The target was the bacterial 3-oxoacyl-[acyl-carrier-protein] reductase FabG.

Target sequence: MNKALNGKIALVTGAGSGIGHASALAFARAGATVVVSDMLLERCEAVVSEITREGGSASARQCDVRDPRQIDALFQTVLESYGQLDCAFNNAGVGGPITPLAEYPDDAWSEVIGTNLASVFHCMKHEIRQMVKQGAGSIVNCASVTGLNGMRGMPVYSAAKHGILGLTKSAALDYAQQGVRINAVCPGVIHTPAVDQWIEKDPDGARQFMREMTAREPIGRLGTPDEVASAVVWLCSPGASFMIGHGLAVDGGYTAQ

Starting minibinder: MSRIEQVKALRDRFYKFMVEEIADPKDDLGDLWNLLMMFQMYLNQNGVESEQFDKDVYKHMKR

In silico complex, binder last:
Amino acid sequence: MNKALNGKIALVTGAGSGIGHASALAFARAGATVVVSDMLLERCEAVVSEITREGGSASARQCDVRDPRQIDALFQTVLESYGQLDCAFNNAGVGGPITPLAEYPDDAWSEVIGTNLASVFHCMKHEIRQMVKQGAGSIVNCASVTGLNGMRGMPVYSAAKHGILGLTKSAALDYAQQGVRINAVCPGVIHTPAVDQWIEKDPDGARQFMREMTAREPIGRLGTPDEVASAVVWLCSPGASFMIGHGLAVDGGYTAQ
Amino acid sequence: MSRIEQVKALRDRFYKFMVEEIADPKDDLGDLWNLLMMFQMYLNQNGVESEQFDKDVYKHMKR
């Protein structure tokens, strides 16, 4: 009863840090066996060790999601190892330059689109095919508040995140009657370890920056990776059984204004 | 010191931090990307140029 995902297999991409790391831990605490995937194997192994120390079960799988062949190999390994896939969090992503569209570097388009949007498409194909065979499954895509609203200077990142919501809605409608639920989280501005490193190096500069950044958030602070992870796990749980094709904002009120 | 000059001084300190961290990362590059994005938004909202960050960070990505 306390373990909503007991006996389930969960895959998290981009799981070596930030929201992905917190989500891998949250899945394990909910009773799932977690496939921890990231392009950096040593970070996957660190997360697996952390899960194991807490009494959970996990495995590490290196995957650069920009490469569809590595995605193919990742899913082959998951199915060979576990024979099922119940939950997936497609979280891998990068930011890219912040520049008005007319001045945006052409070569940045391929990197941002390939990492943030194309990888989600390729992962979803594998996830859906398996979950349809099972008659059950839950997919959560990591979008952003920039998938709900525009943001100055972020044309390609925003296009990728809007595209993720498009994939989410369309695929959710196609597969809902086959037991597959597909949703997204739309995080706002989230506190990560890099913020702490900046604070240590330049406390006065970081304080100035943080004060001004949080003044724009209705809640008055940055979110935490755990606050996003909690929503991800809930979307995969029986409590979210009527959630189909939704982009769930986890943003401290940013998109409500 | 004017508001623009204050923001430029902070940019120069932040740029130094980011260049050092990208060259020898103590943390995940994805987390550093998120921090860079937040700071670039801050610079753009204050009308301060960030182009040099973008090029340096982008060269690192292509490796």

Every structure and every effect on binding here was computed, not measured, and reflects how a predicted interface was judged.

Judged against the starting design, the first parent, Asp28→Pro with Met37→Gly conferred no real change in predicted binding. The proline still lay against target Ser17 and Arg43 but gave up a hydrogen bond and a salt bridge, while the glycine lost methionine's packing on target Met154 and Tyr157. The contacts did not explain why this cost so little. Neither mutation was kept.

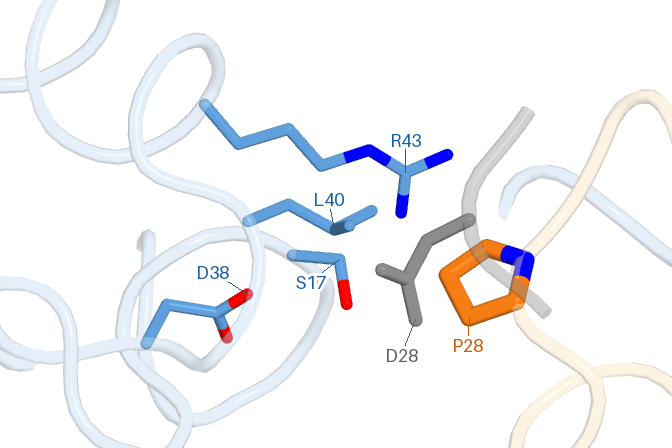
Asp28→Pro, with the old side chain gray, the new one orange, and target Ser17, Asp38, Leu40 and Arg43 blue. Only one of the repeated predictions is pictured each time, with dashes for its possible hydrogen bonds; some don't hold up in repeat predictions, and the text doesn't count them.

In round two, Asp28→Ser with Met38→Gln seemed to diminish predicted affinity. The variant could not be placed reliably. Since losing Asp28 had just been tolerated, the likelier cause was a polar amide replacing Met38, which had nestled against the target's hydrophobic Val189 and Phe209.

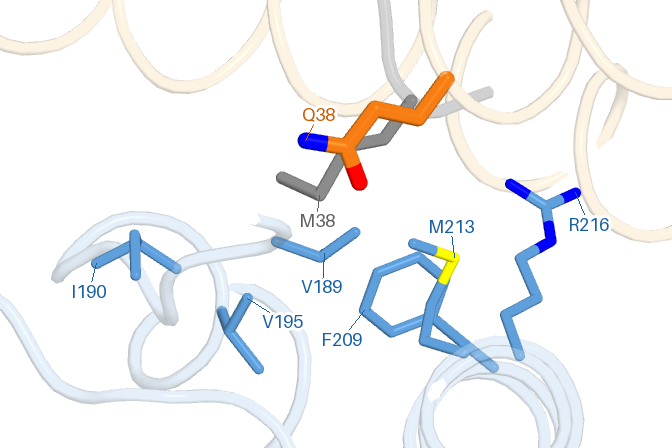
Met38→Gln among target Val189, Ile190, Phe209 and Met213.

With Phe17→Trp and Tyr58→Lys in the binder, the complex was expected to be less stable. Phe17 had rested on target Gln197, Trp198 and Lys201, and Tyr58 on target Pro97. No trustworthy pose emerged, so either enlarging the first ring or removing the second could have been responsible.

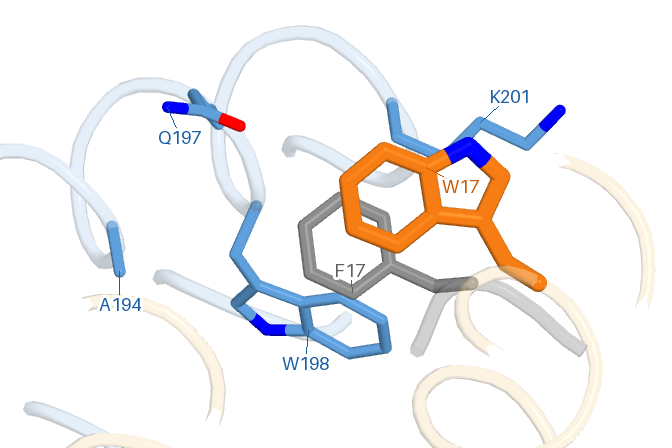
Phe17→Trp beside target Ala194, Gln197, Trp198 and Lys201.

Modelled engagement of the target by the Phe14→Ile, Met37→Val variant waned, and its position was uncertain. Glycine had been tolerated at position 37, which pointed toward the loss of Phe14's aromatic contact with target Trp198, although a β-branched valine might also have sat poorly in helix 2.

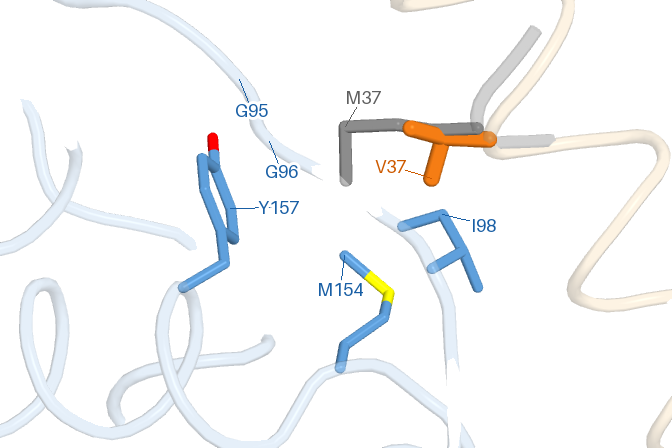
Met37→Val near target Ile98, Met154 and Tyr157.

The Glu51→Thr, Asp54→Ala variant looked, in the prediction, like a far better binder than the parent. In helix 3, Glu51 had made no lasting contact and Asp54 had only grazed target Ile98. Now Thr51 packed against target Pro100 and Ala54 against Ile98. Binder Trp33 also gained a hydrogen bond to the target's Gly96 backbone and contacts with its Met154 and Tyr157. Small, neutral side chains probably suited this nonpolar loop better than carboxylates, which are costly to strip of water. The pair was carried forward as the new parent.

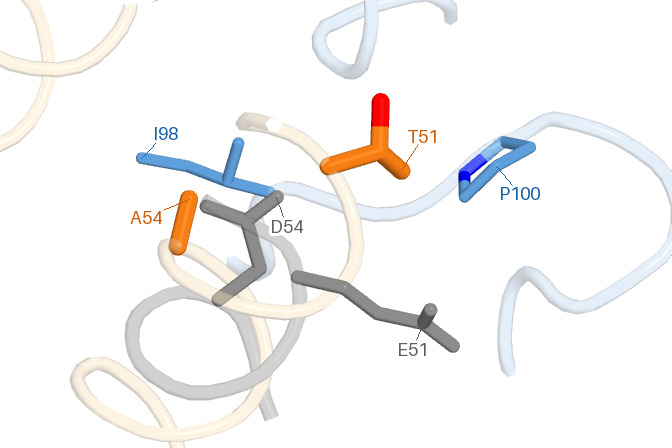
Glu51→Thr and Asp54→Ala at target Ile98 and Pro100, with the old binder laid onto the new pose.

Against that parent, Glu20→Tyr with Leu35→His conferred greatly diminished predicted binding. Tyr20 found nothing to replace glutamate's salt bridge to target Lys201. His35 still touched target Ala194 and Trp198 and added Val195, but a polar imidazole was presumably a poor match for that greasy patch. Either change could have done the damage.

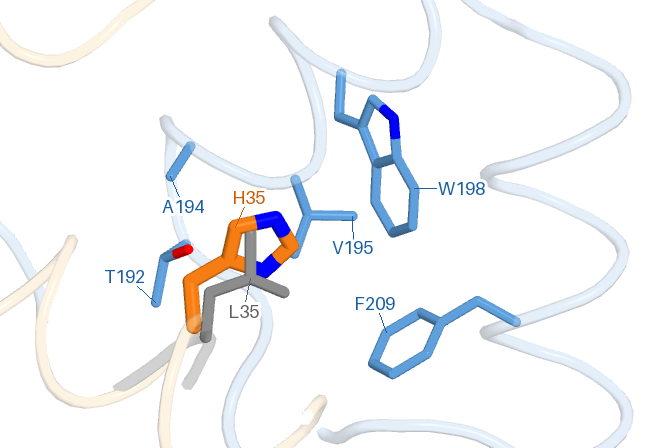
Leu35→His among target Ala194, Val195, Trp198 and Phe209.

In round seven, Asp31→Met with Tyr58→Leu seemed to diminish computed affinity sharply, leaving no dependable pose. Asp31 had sat against target Thr192, and Tyr58 against target Gly96 and Pro97. This second setback involving Tyr58 suggested that a flat ring suited that stretch of loop, though it had not been mutated alone.

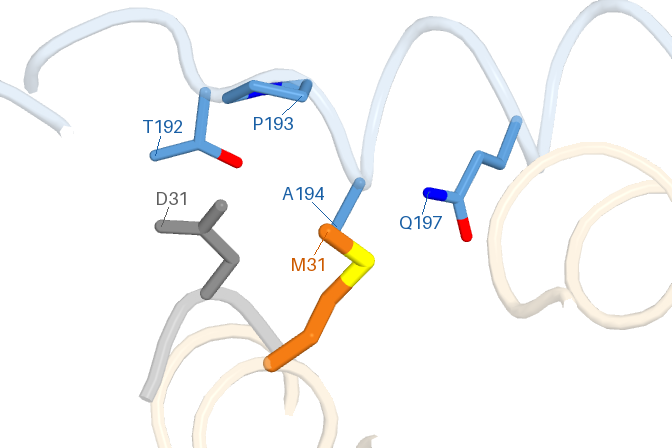
Asp31→Met near target Thr192, Pro193 and Ala194, with the variant laid onto the parent's pose.

Once the binder acquired Leu10→Val and Phe17→Trp, the complex was predicted to be far less stable. Val10 kept target Gly205 but traded Gln208 for Trp198, while Trp17 met the same partners as phenylalanine. Farther off, binder Trp33 lost its hydrogen bond and its hold on target Gly95 and Ile98. Both variants bearing Trp17 had fared badly, so the bulkier ring may have disturbed the binder's seating.

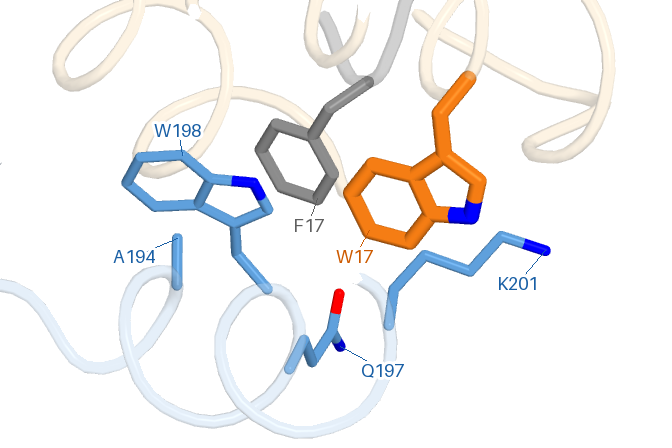
Phe17→Trp against target Gln197, Trp198 and Lys201.

Predicted engagement by the Leu36→Met, Gln45→Trp variant persisted essentially unchanged. Met36 merely brushed target Ile98, where leucine had packed. Trp45 lost a hydrogen bond to target Arg216 but lay against both that residue and Met213. Gains and losses may have cancelled, and the parent stayed.

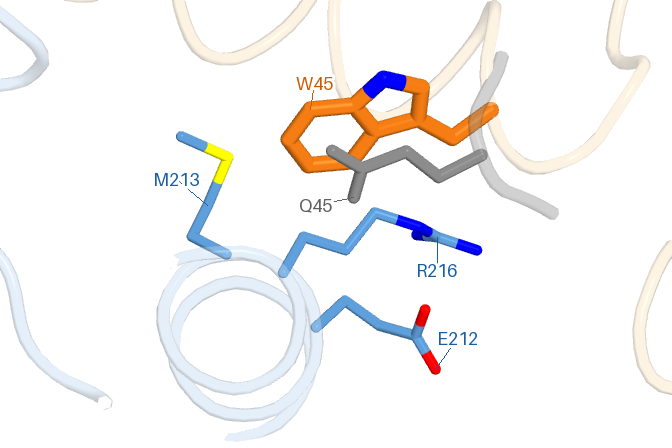
Gln45→Trp beside target Glu212, Met213 and Arg216.

The Trp33→Ser, Thr51→Val variant was modelled as a worse binder than the parent. Trp33 had spanned target Gly95, Ile98, Met154 and Tyr157 while hydrogen bonding to the Gly96 backbone, and serine held none of these. Val51 touched target Thr99 instead of Pro100, and binder Ala54 left target Ile98. Losing the indole was the more plausible cause.

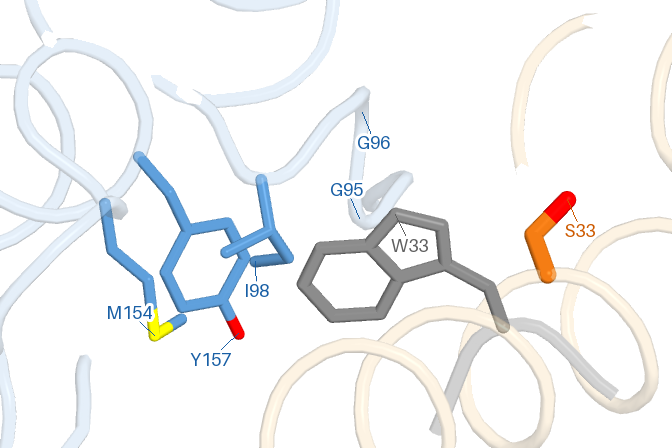
Trp33→Ser among target Gly95, Gly96, Ile98, Met154 and Tyr157.

Compared with the parent, Gln6→Phe with Phe14→Met conferred much weaker predicted binding. Gln6 had only skimmed target Gln208, whereas Phe14 had packed against target Trp198. The variant's placement was too uncertain to interpret, but the result fitted round four in suggesting that position 14 needed its aromatic ring.

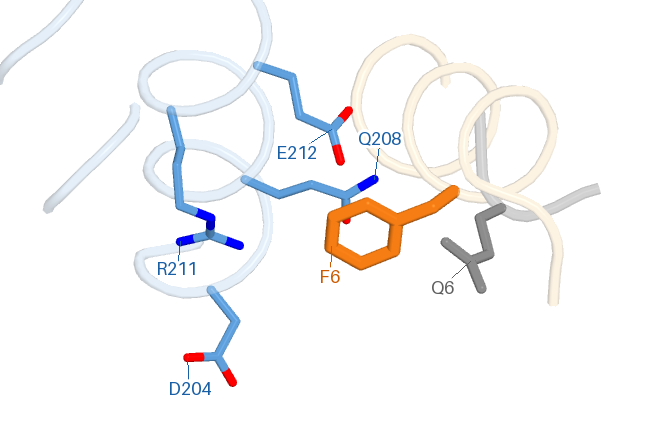
Gln6→Phe near target Asp204, Gln208, Arg211 and Glu212, with the variant laid onto the parent's pose.

In round twelve, Asp27→Asn with Asn44→Gln seemed to enhance predicted affinity. Asp27 had lacked a steady partner, but Asn27, whose amide can donate a hydrogen bond, made one with target Gln197. Gln44, a methylene longer than asparagine, settled against target Arg152, previously barely within reach. A hydrogen bond to target Glu212 also passed from binder Tyr42 to Asn46. The credit could not be divided, and both mutations entered the parent.

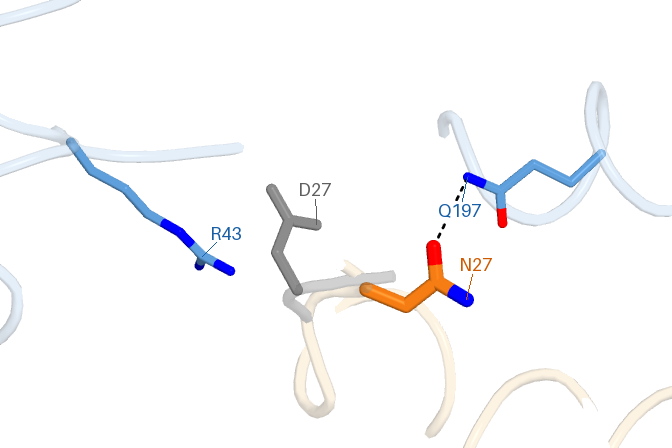
Asp27→Asn with target Arg43 and Gln197.

Given Arg3→Asp and Gln45→Asn, the complex was expected to be about as stable as before. Asp3 forfeited the salt bridge to target Glu212, and the shorter Asn45 touched target Arg216 without hydrogen bonding to it. Those polar links apparently mattered little, or a new contact between binder Met38 and target Met213 compensated. The parent was retained.

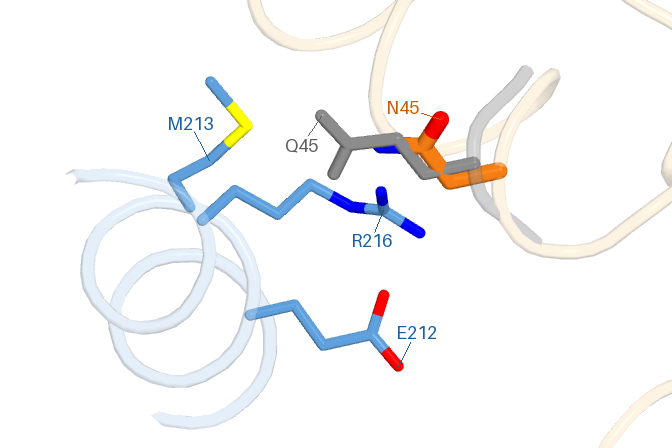
Gln45→Asn beside target Glu212, Met213 and Arg216.

Computed engagement of the target by the Arg3→Lys, Gln40→Val variant intensified. Lys3 preserved the salt bridge to target Glu212, and Val40 packed against target Ile98 as glutamine had. A nonpolar partner may have suited that isoleucine better, echoing round five, but a few contacts elsewhere were lost and the contacts alone did not explain the gain. This variant became the parent.

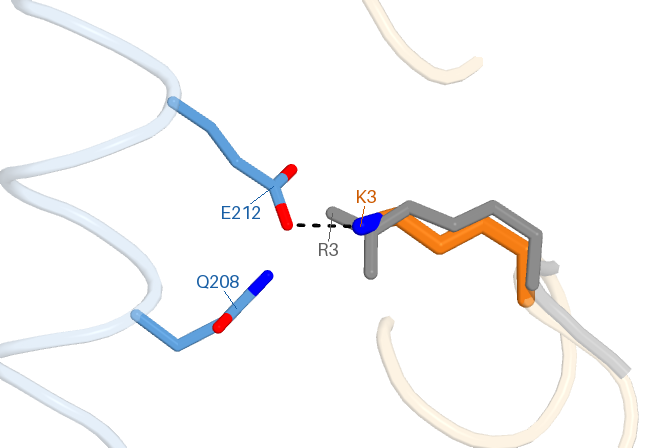
Arg3→Lys near target Gln208 and Glu212.

The Gln45→Met, His60→Arg variant looked like neither a better nor a worse binder than the parent in the prediction. Met45 exchanged the hydrogen bond to target Arg216 for packing across Glu212 as well as Arg216, and position 60 made no stable contact with either side chain. Neither mutation was adopted.

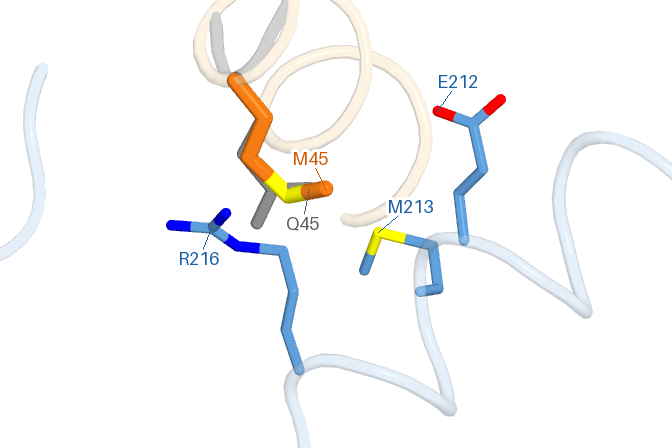
Gln45→Met beside target Glu212, Met213 and Arg216.

Judged against the parent, Lys16→Glu with Gln45→Met conferred no appreciable change in predicted binding. Met45 behaved as before, and position 16 had no steady partner with either charge. Binder Ala54 and Lys55 lost packing against target Ile98 and Glu103, respectively, at no evident cost. The parent again stood.

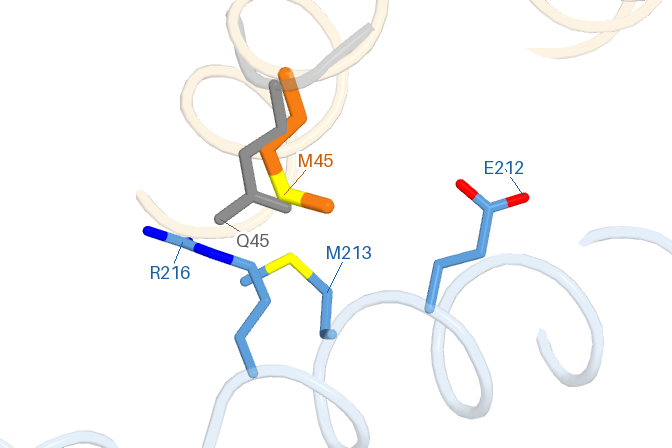
Gln45→Met in the Lys16→Glu variant, with target Glu212, Met213 and Arg216.

The best design overall came from round fourteen and was predicted to bind far better than the start. It carried Arg3→Lys, Asp27→Asn, Gln40→Val, Asn44→Gln, Glu51→Thr and Asp54→Ala.

Final sequence: MSKIEQVKALRDRFYKFMVEEIADPKNDLGDLWNLLMMFVMYLQQNGVESTQFAKDVYKHMKR

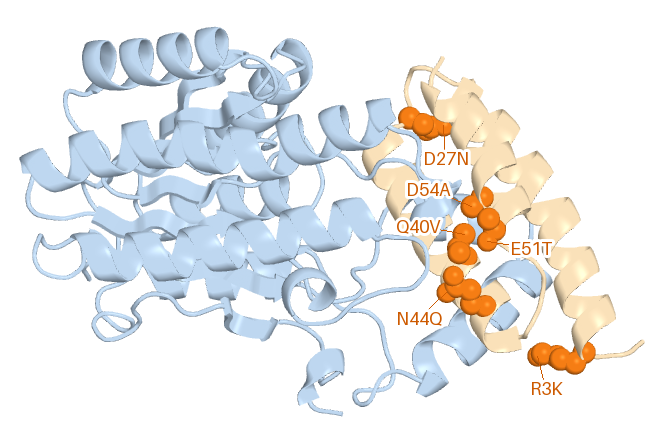
The whole final complex, with the target pale blue, the binder pale orange, and side chains that differ from the start as orange spheres.

The predictions favored a binder that covered two largely nonpolar regions of FabG. Around target Trp198 and Phe209, that meant phenylalanines at binder positions 14 and 17 and hydrophobic Leu10, Leu35 and Met38, alongside the untested Phe39 and Tyr42. Along the target loop from Gly95 to Pro100, it meant aromatic Trp33 and Tyr58, with small, uncharged side chains at 40, 51 and 54. At the rim, the favored design had amides at 27 and 44 and salt bridges to target Glu103, Lys201, Asp202 and Glu212, while position 45 accepted varied chemistry.

Because the mutations came in pairs, each preference remained an inference. The predictions weighed against carboxylates facing target Ile98 and Pro100, polar residues at binder positions 35 and 38, a larger ring at 17, and loss of the rings at 14, 33 or 58.